# Designing a nanobody against a DUF1016 domain

The target is a bacterial DUF1016 N-terminal domain-containing protein.

Target sequence: MKKDDITALYTPDFIQEIKRIVTNARQKAYAAINSAMVEAYWQMGKRIVEQEQQGKDRADYGSQLLKSLSKELTAEFGKGFPVNSLYYFRQFYLAFPEKLPTAWGILTCHITSVC

Starting nanobody, numbered sequentially along its chain: QVQLVESGGGLVQSGDSLRLSCTASGRSIIGYLTGWYRQAPGKRRELVADIFIFDMTHYADSVKGRFTISRDNTKDTVYLQMNSLKPEDTAVYYCNALAPFLGEEYWGKGTQVTVSS

All structures and effects on binding here are computed, and none has been tested by experiment.

## Trial 1: H58→N and A99→D

The swaps fall in the binder's CDR2 and CDR3 loops. The model cannot place the starting design reliably, so neither old residue has known partners. Predicted affinity decreases, and the starting design remains the current lead. The variant's placement is also uncertain, leaving no contacts to explain the drop.

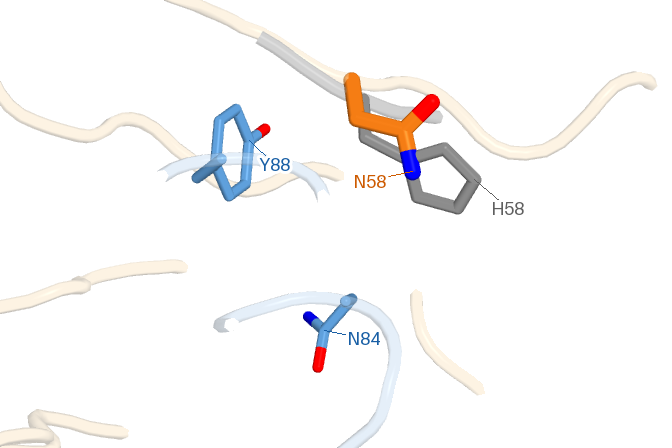
H58→N with target N84 and Y88; close-ups show the old side chain in gray, the new one in orange and target residues in blue. Throughout, dashed lines are the polar contacts of just the one model drawn; the description keeps to bonds found in a majority of the models.

## Trial 2: P100→Q

CDR3's rigid proline, with no assignable contacts, becomes a flexible, polar glutamine. The variant scores level with the current lead and is set aside. Its position on the target is still unresolved.

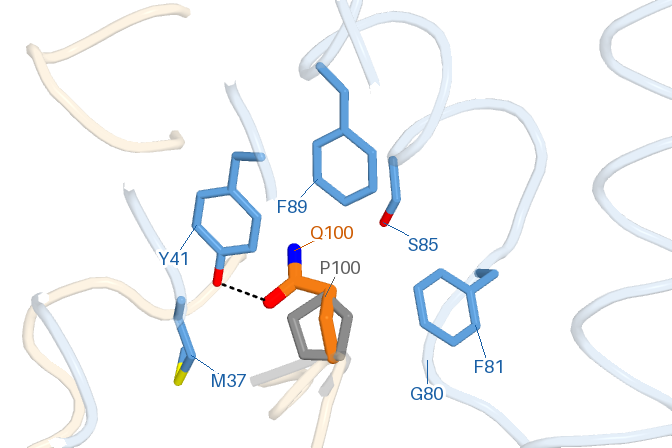
P100→Q with target Y41, G80, F81 and F89.

## Trial 3: I30→W

A large aromatic replaces CDR1's I30, whose partners are likewise unknown. This swap is expected to enhance affinity, and the variant becomes the current lead. A credible pose emerges, with W30 against target N34, I106, L107 and H110 and a backbone hydrogen bond to N34. The broad indole ring probably anchors the loop by bridging helices that isoleucine is too small to span.

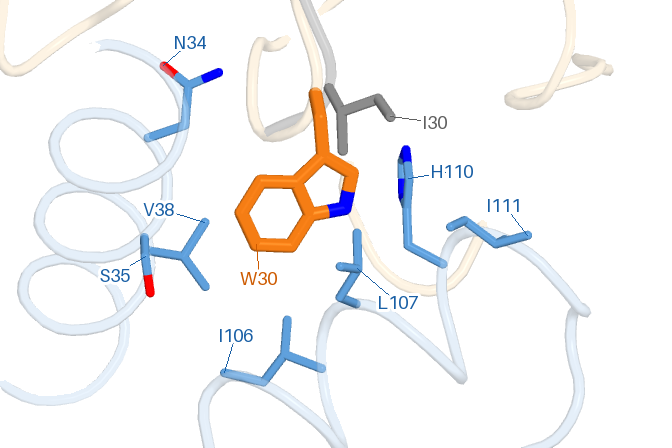
I30→W with target N34, I106, L107 and H110.

## Trial 4: P100→F

In the current lead, binder P100 rests against target Y41, G80, F81 and F89. With phenylalanine there, predicted affinity decreases, so proline stays. The pose becomes uncertain again, perhaps because this aromatic pocket has little room for another ring.

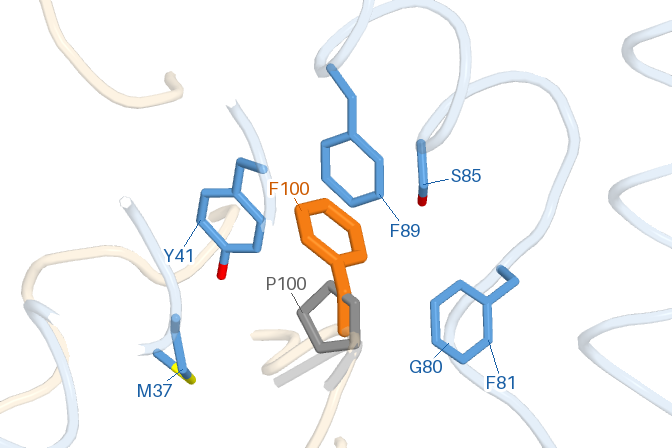
P100→F with target Y41, G80, F81 and F89.

## Trial 5: D50→V and T57→N

In CDR2, D50 hydrogen-bonds to target N84 and Y88 and lies against the Y88 ring, which binder T57 only grazes. The pair scores below the current lead and is dropped. No dependable pose remains. Valine cannot make aspartate's side-chain hydrogen bonds, a plausible cause, though T57→N may contribute.

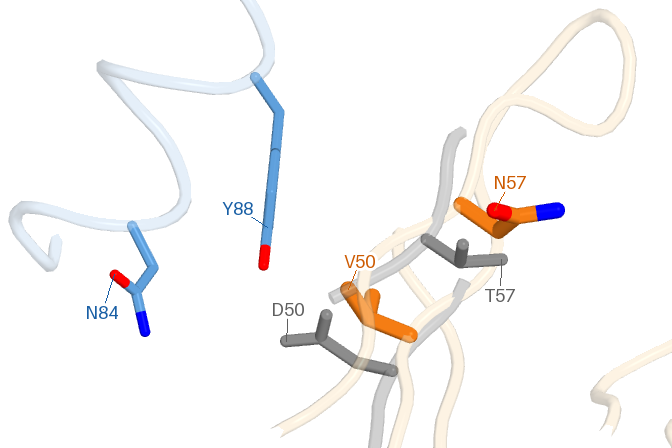
D50→V and T57→N with target N84 and Y88.

## Trial 6: L102→D

CDR3's L102 contacts target I33. Replacing it with aspartate is expected to reduce affinity sharply, and leucine is retained. The model no longer settles on a pose. Burying a carboxylate against a hydrophobic surface probably costs its hydration and offers nothing in return.

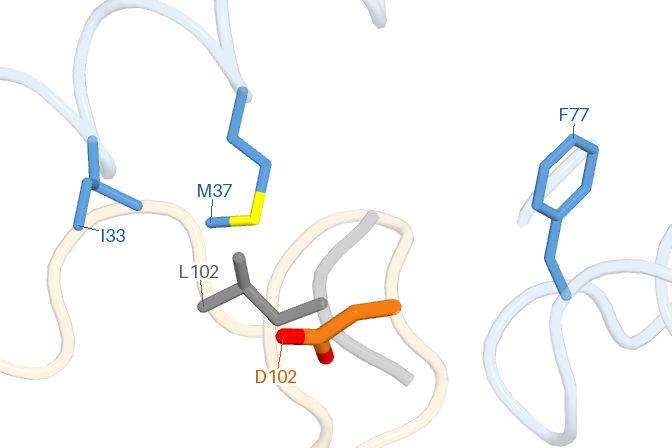
L102→D, with the variant laid onto the earlier design's pose, beside target I33, M37 and F77.

## Trial 7: P100→I

A branched aliphatic residue replaces binder P100 against target Y41, G80, F81 and F89. The variant scores below the current lead and is discarded. Isoleucine touches the same residues, while binder H58 gains target N84 and binder L98 loses target P82. The contacts say little, but the extra hydrophobic bulk may strain the loop.

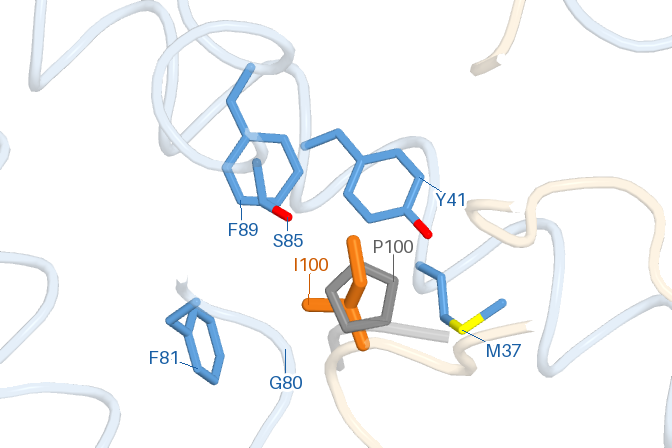
P100→I with target Y41, G80, F81 and F89.

## Trial 8: F54→L and F101→V

CDR2's F54 touches target F92, F96, I106, C109 and C115, while CDR3's F101 touches target M37 and A40. Predicted affinity increases, and both swaps enter the current lead. L54 keeps only F92 and F96, V101 meets A40 and Y41, and binder P100 loses target F81. Smaller side chains may let the loops settle more comfortably, although neither swap can be credited alone.

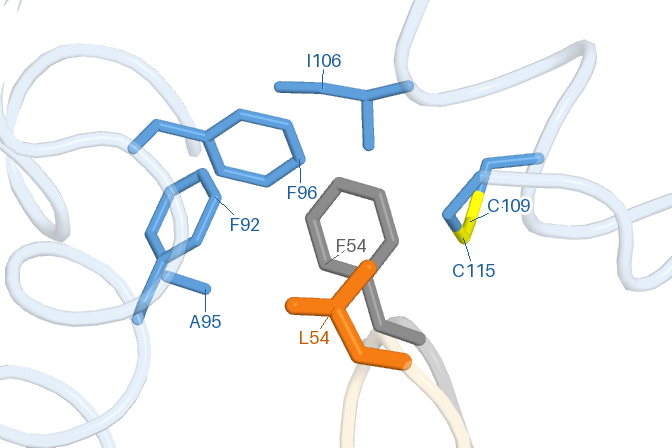
F54→L with target F92, F96, I106 and C109.

## Trial 9: W30→K and V101→F

Binder W30 now lies on target N34, V38 and L107, and binder V101 on target A40 and Y41. The variant scores far below the current lead and is not kept. The pose shifts: K30 reaches target H110, and F101 moves to V38, Y41, Y88 and F92. Binder R27, G31 and Y32 lose their holds on target Y30, Y41 and M37, respectively. Removing the indole may unseat CDR1, but the larger residue at 101 could also drive the move.

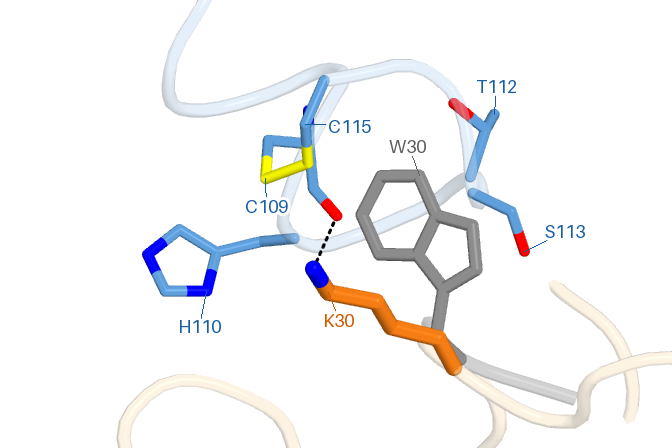
W30→K, with the old binder laid onto the new pose, beside target C109, H110 and T112.

## Trial 10: D50→E and L102→I

Binder D50 hydrogen-bonds to target N84 and Y88, and binder L102 covers target I33 and M37. Predicted affinity is essentially unchanged, so the current lead stands. E50 preserves the bonds, I102 keeps only M37, and binder H58 loses a backbone hydrogen bond to target Y88. Retaining the acid at 50 and the hydrophobe at 102 probably explains the tolerance.

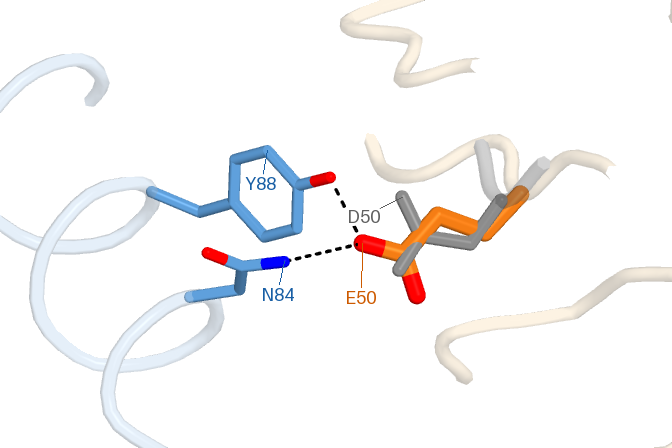
D50→E with target N84 and Y88.

## Trial 11: P100→F

This swap returns in the updated design, where binder P100 touches target Y41, G80 and F89. It is again expected to reduce affinity and is left out. F100 adds target F81, but binder G31 loses its backbone hydrogen bond to target Y41. The ring may gain contact at the cost of crowding its neighbors.

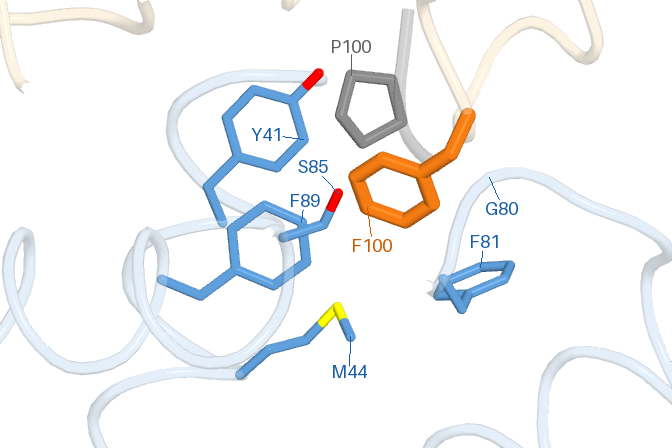
P100→F with target Y41, G80, F81 and F89.

## Trial 12: W30→I and V101→F

Both binder positions revert, replacing W30 on target N34, V38 and L107 and V101 on target A40 and Y41. Predicted affinity decreases, and W30 and V101 stay. I30 merely brushes N34, while F101 spreads across target M37, A40, Y41, M44, F81 and F89. Binder Y32 and A99 lose M37. The wider contact at 101 does not rescue the pair, consistent with W30 being an anchor, though the effects are not separated.

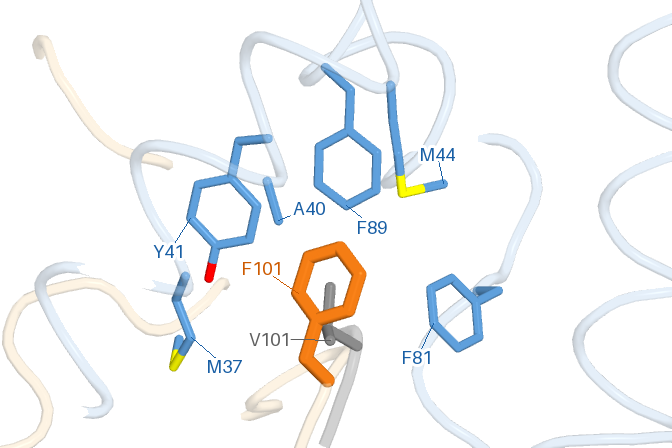
V101→F with target M37, A40, Y41, M44, F81 and F89.

## Trial 13: L33→I and I53→L

CDR1's L33 sits on target Y88, and CDR2's I53 on target F92. Together the swaps score above the current lead and are carried forward. Each keeps its partner, with binder I33 adding target S85 and L53 adding target V38. Binder D50 gains a backbone hydrogen bond to Y88, although binder P100 trades target Y41 and F89 for F81. These isomers differ only in branching, so a closer fit of shape is the likely gain.

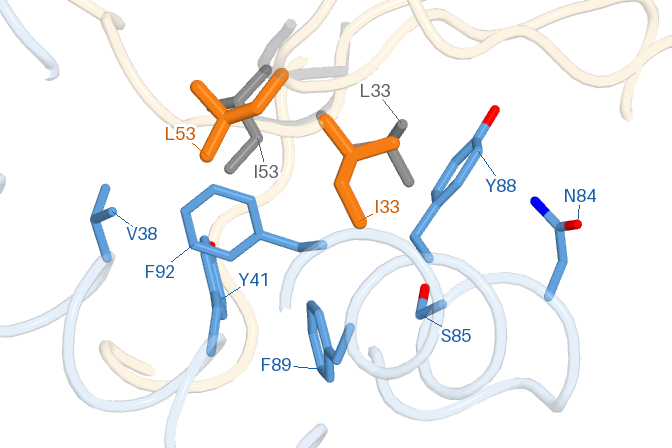
L33→I and I53→L with target V38, S85, Y88 and F92.

## Trial 14: P100→A

Binder P100 now touches target G80 and F81. Alanine makes no appreciable difference to predicted affinity, and proline remains. A100 keeps those contacts, though binder G31 loses its bond to target Y41 and binder V101 loses target A40. A small side chain seems sufficient here.

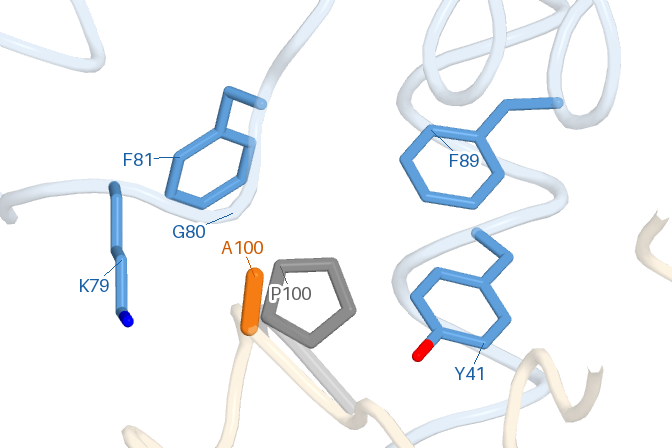
P100→A with target Y41, G80 and F81.

## Trial 15: Y32→W

CDR1's Y32 leans on target M37. Tryptophan is expected to enhance affinity, making this variant the current lead. W32 keeps M37 and hydrogen-bonds to target N34, which also gains a backbone bond from binder S28. Binder L53 picks up target Y41 and A99 regains M37, while P100 and V101 shed some contacts. The indole probably suits this spot by offering both a nonpolar face for methionine and an NH for asparagine.

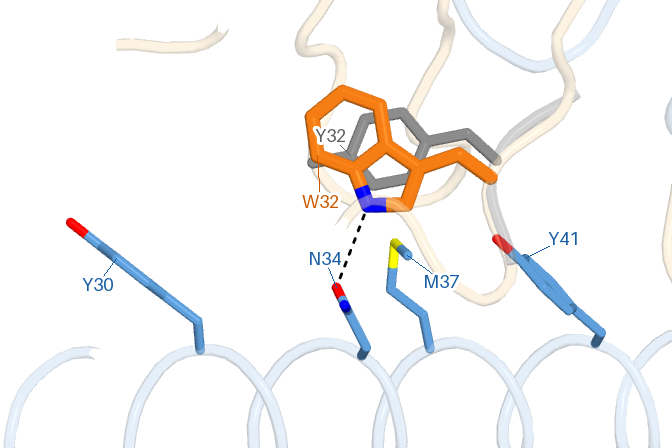
Y32→W with target Y30, N34, M37 and Y41.

## Trial 16: H58→Q and A99→I

Binder H58 touches target N84 and makes a backbone hydrogen bond to Y88, while binder A99 contacts target M37. The result scores below the current lead, so neither swap is adopted. Q58 keeps histidine's interactions and adds packing on Y88, but I99 leaves M37 and just skims target Y41. Binder S28, W30 and W32 all lose their hydrogen bonds to target N34. That disruption probably accounts for the drop, perhaps through crowding at 99.

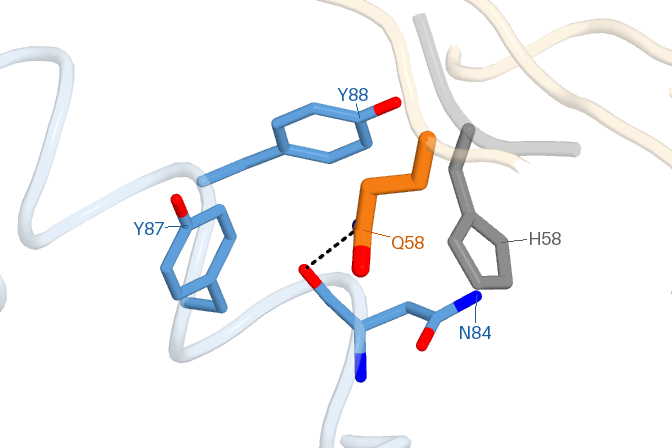
H58→Q with target N84, Y87 and Y88.

## Trial 17: P100→A

Binder P100 is back against target Y41, G80 and F89. The alanine variant scores about even with the current lead, which is retained. A100 keeps the same partners, while binder L53 loses Y41. Compact size again appears to matter more than the proline ring.

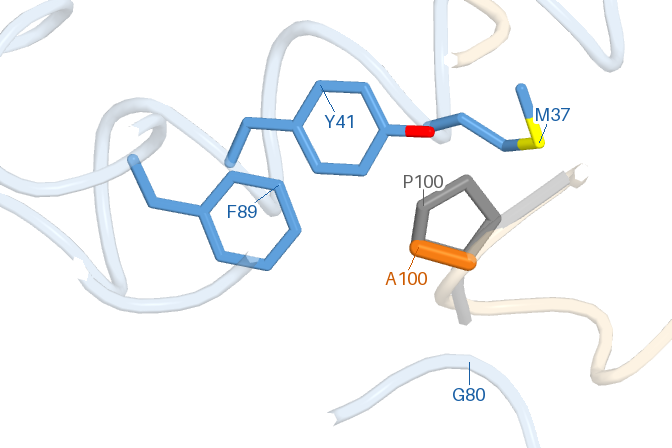
P100→A with target M37, Y41, G80 and F89.

## The resulting design

The best design comes from trial 15 and carries I30→W, Y32→W, L33→I, I53→L, F54→L and F101→V. It scores far above the start, with a moderately confident modeled interface.

Final sequence: QVQLVESGGGLVQSGDSLRLSCTASGRSIWGWITGWYRQAPGKRRELVADIFLLDMTHYADSVKGRFTISRDNTKDTVYLQMNSLKPEDTAVYYCNALAPVLGEEYWGKGTQVTVSS

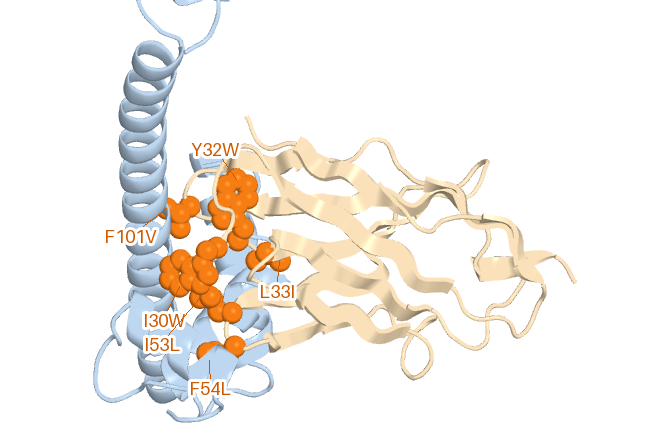
The whole final complex, with the target in pale blue, the binder in pale orange and side chains that differ from the start as orange spheres.

## What this target wants

The predictions favor tryptophans at binder positions 30 and 32, each supported by a single swap. They cover target V38, I106 and M37 and, with binder S28, hydrogen-bond to target N34.

Around target Y88, F92 and F96, the models favor aliphatic side chains at binder 33, 53 and 54, and an acid at 50 for hydrogen bonding to Y88. This evidence comes from paired swaps. Binder F52 and M56 also cover Y88, D55 and R71 hydrogen-bond to target H110, and E105 forms a salt bridge with target K79, but these positions were never varied.

In CDR3, the predictions favor compact residues along target M37, Y41 and G80: alanine at 99, proline or alanine at 100, and probably valine at 101. Position 102 suits a hydrophobe facing target I33 and M37. They disfavor aspartate at 102, bulky hydrophobes at 100, and changes that loosen CDR1's hold on target N34, even when the new side chain touches more of the target.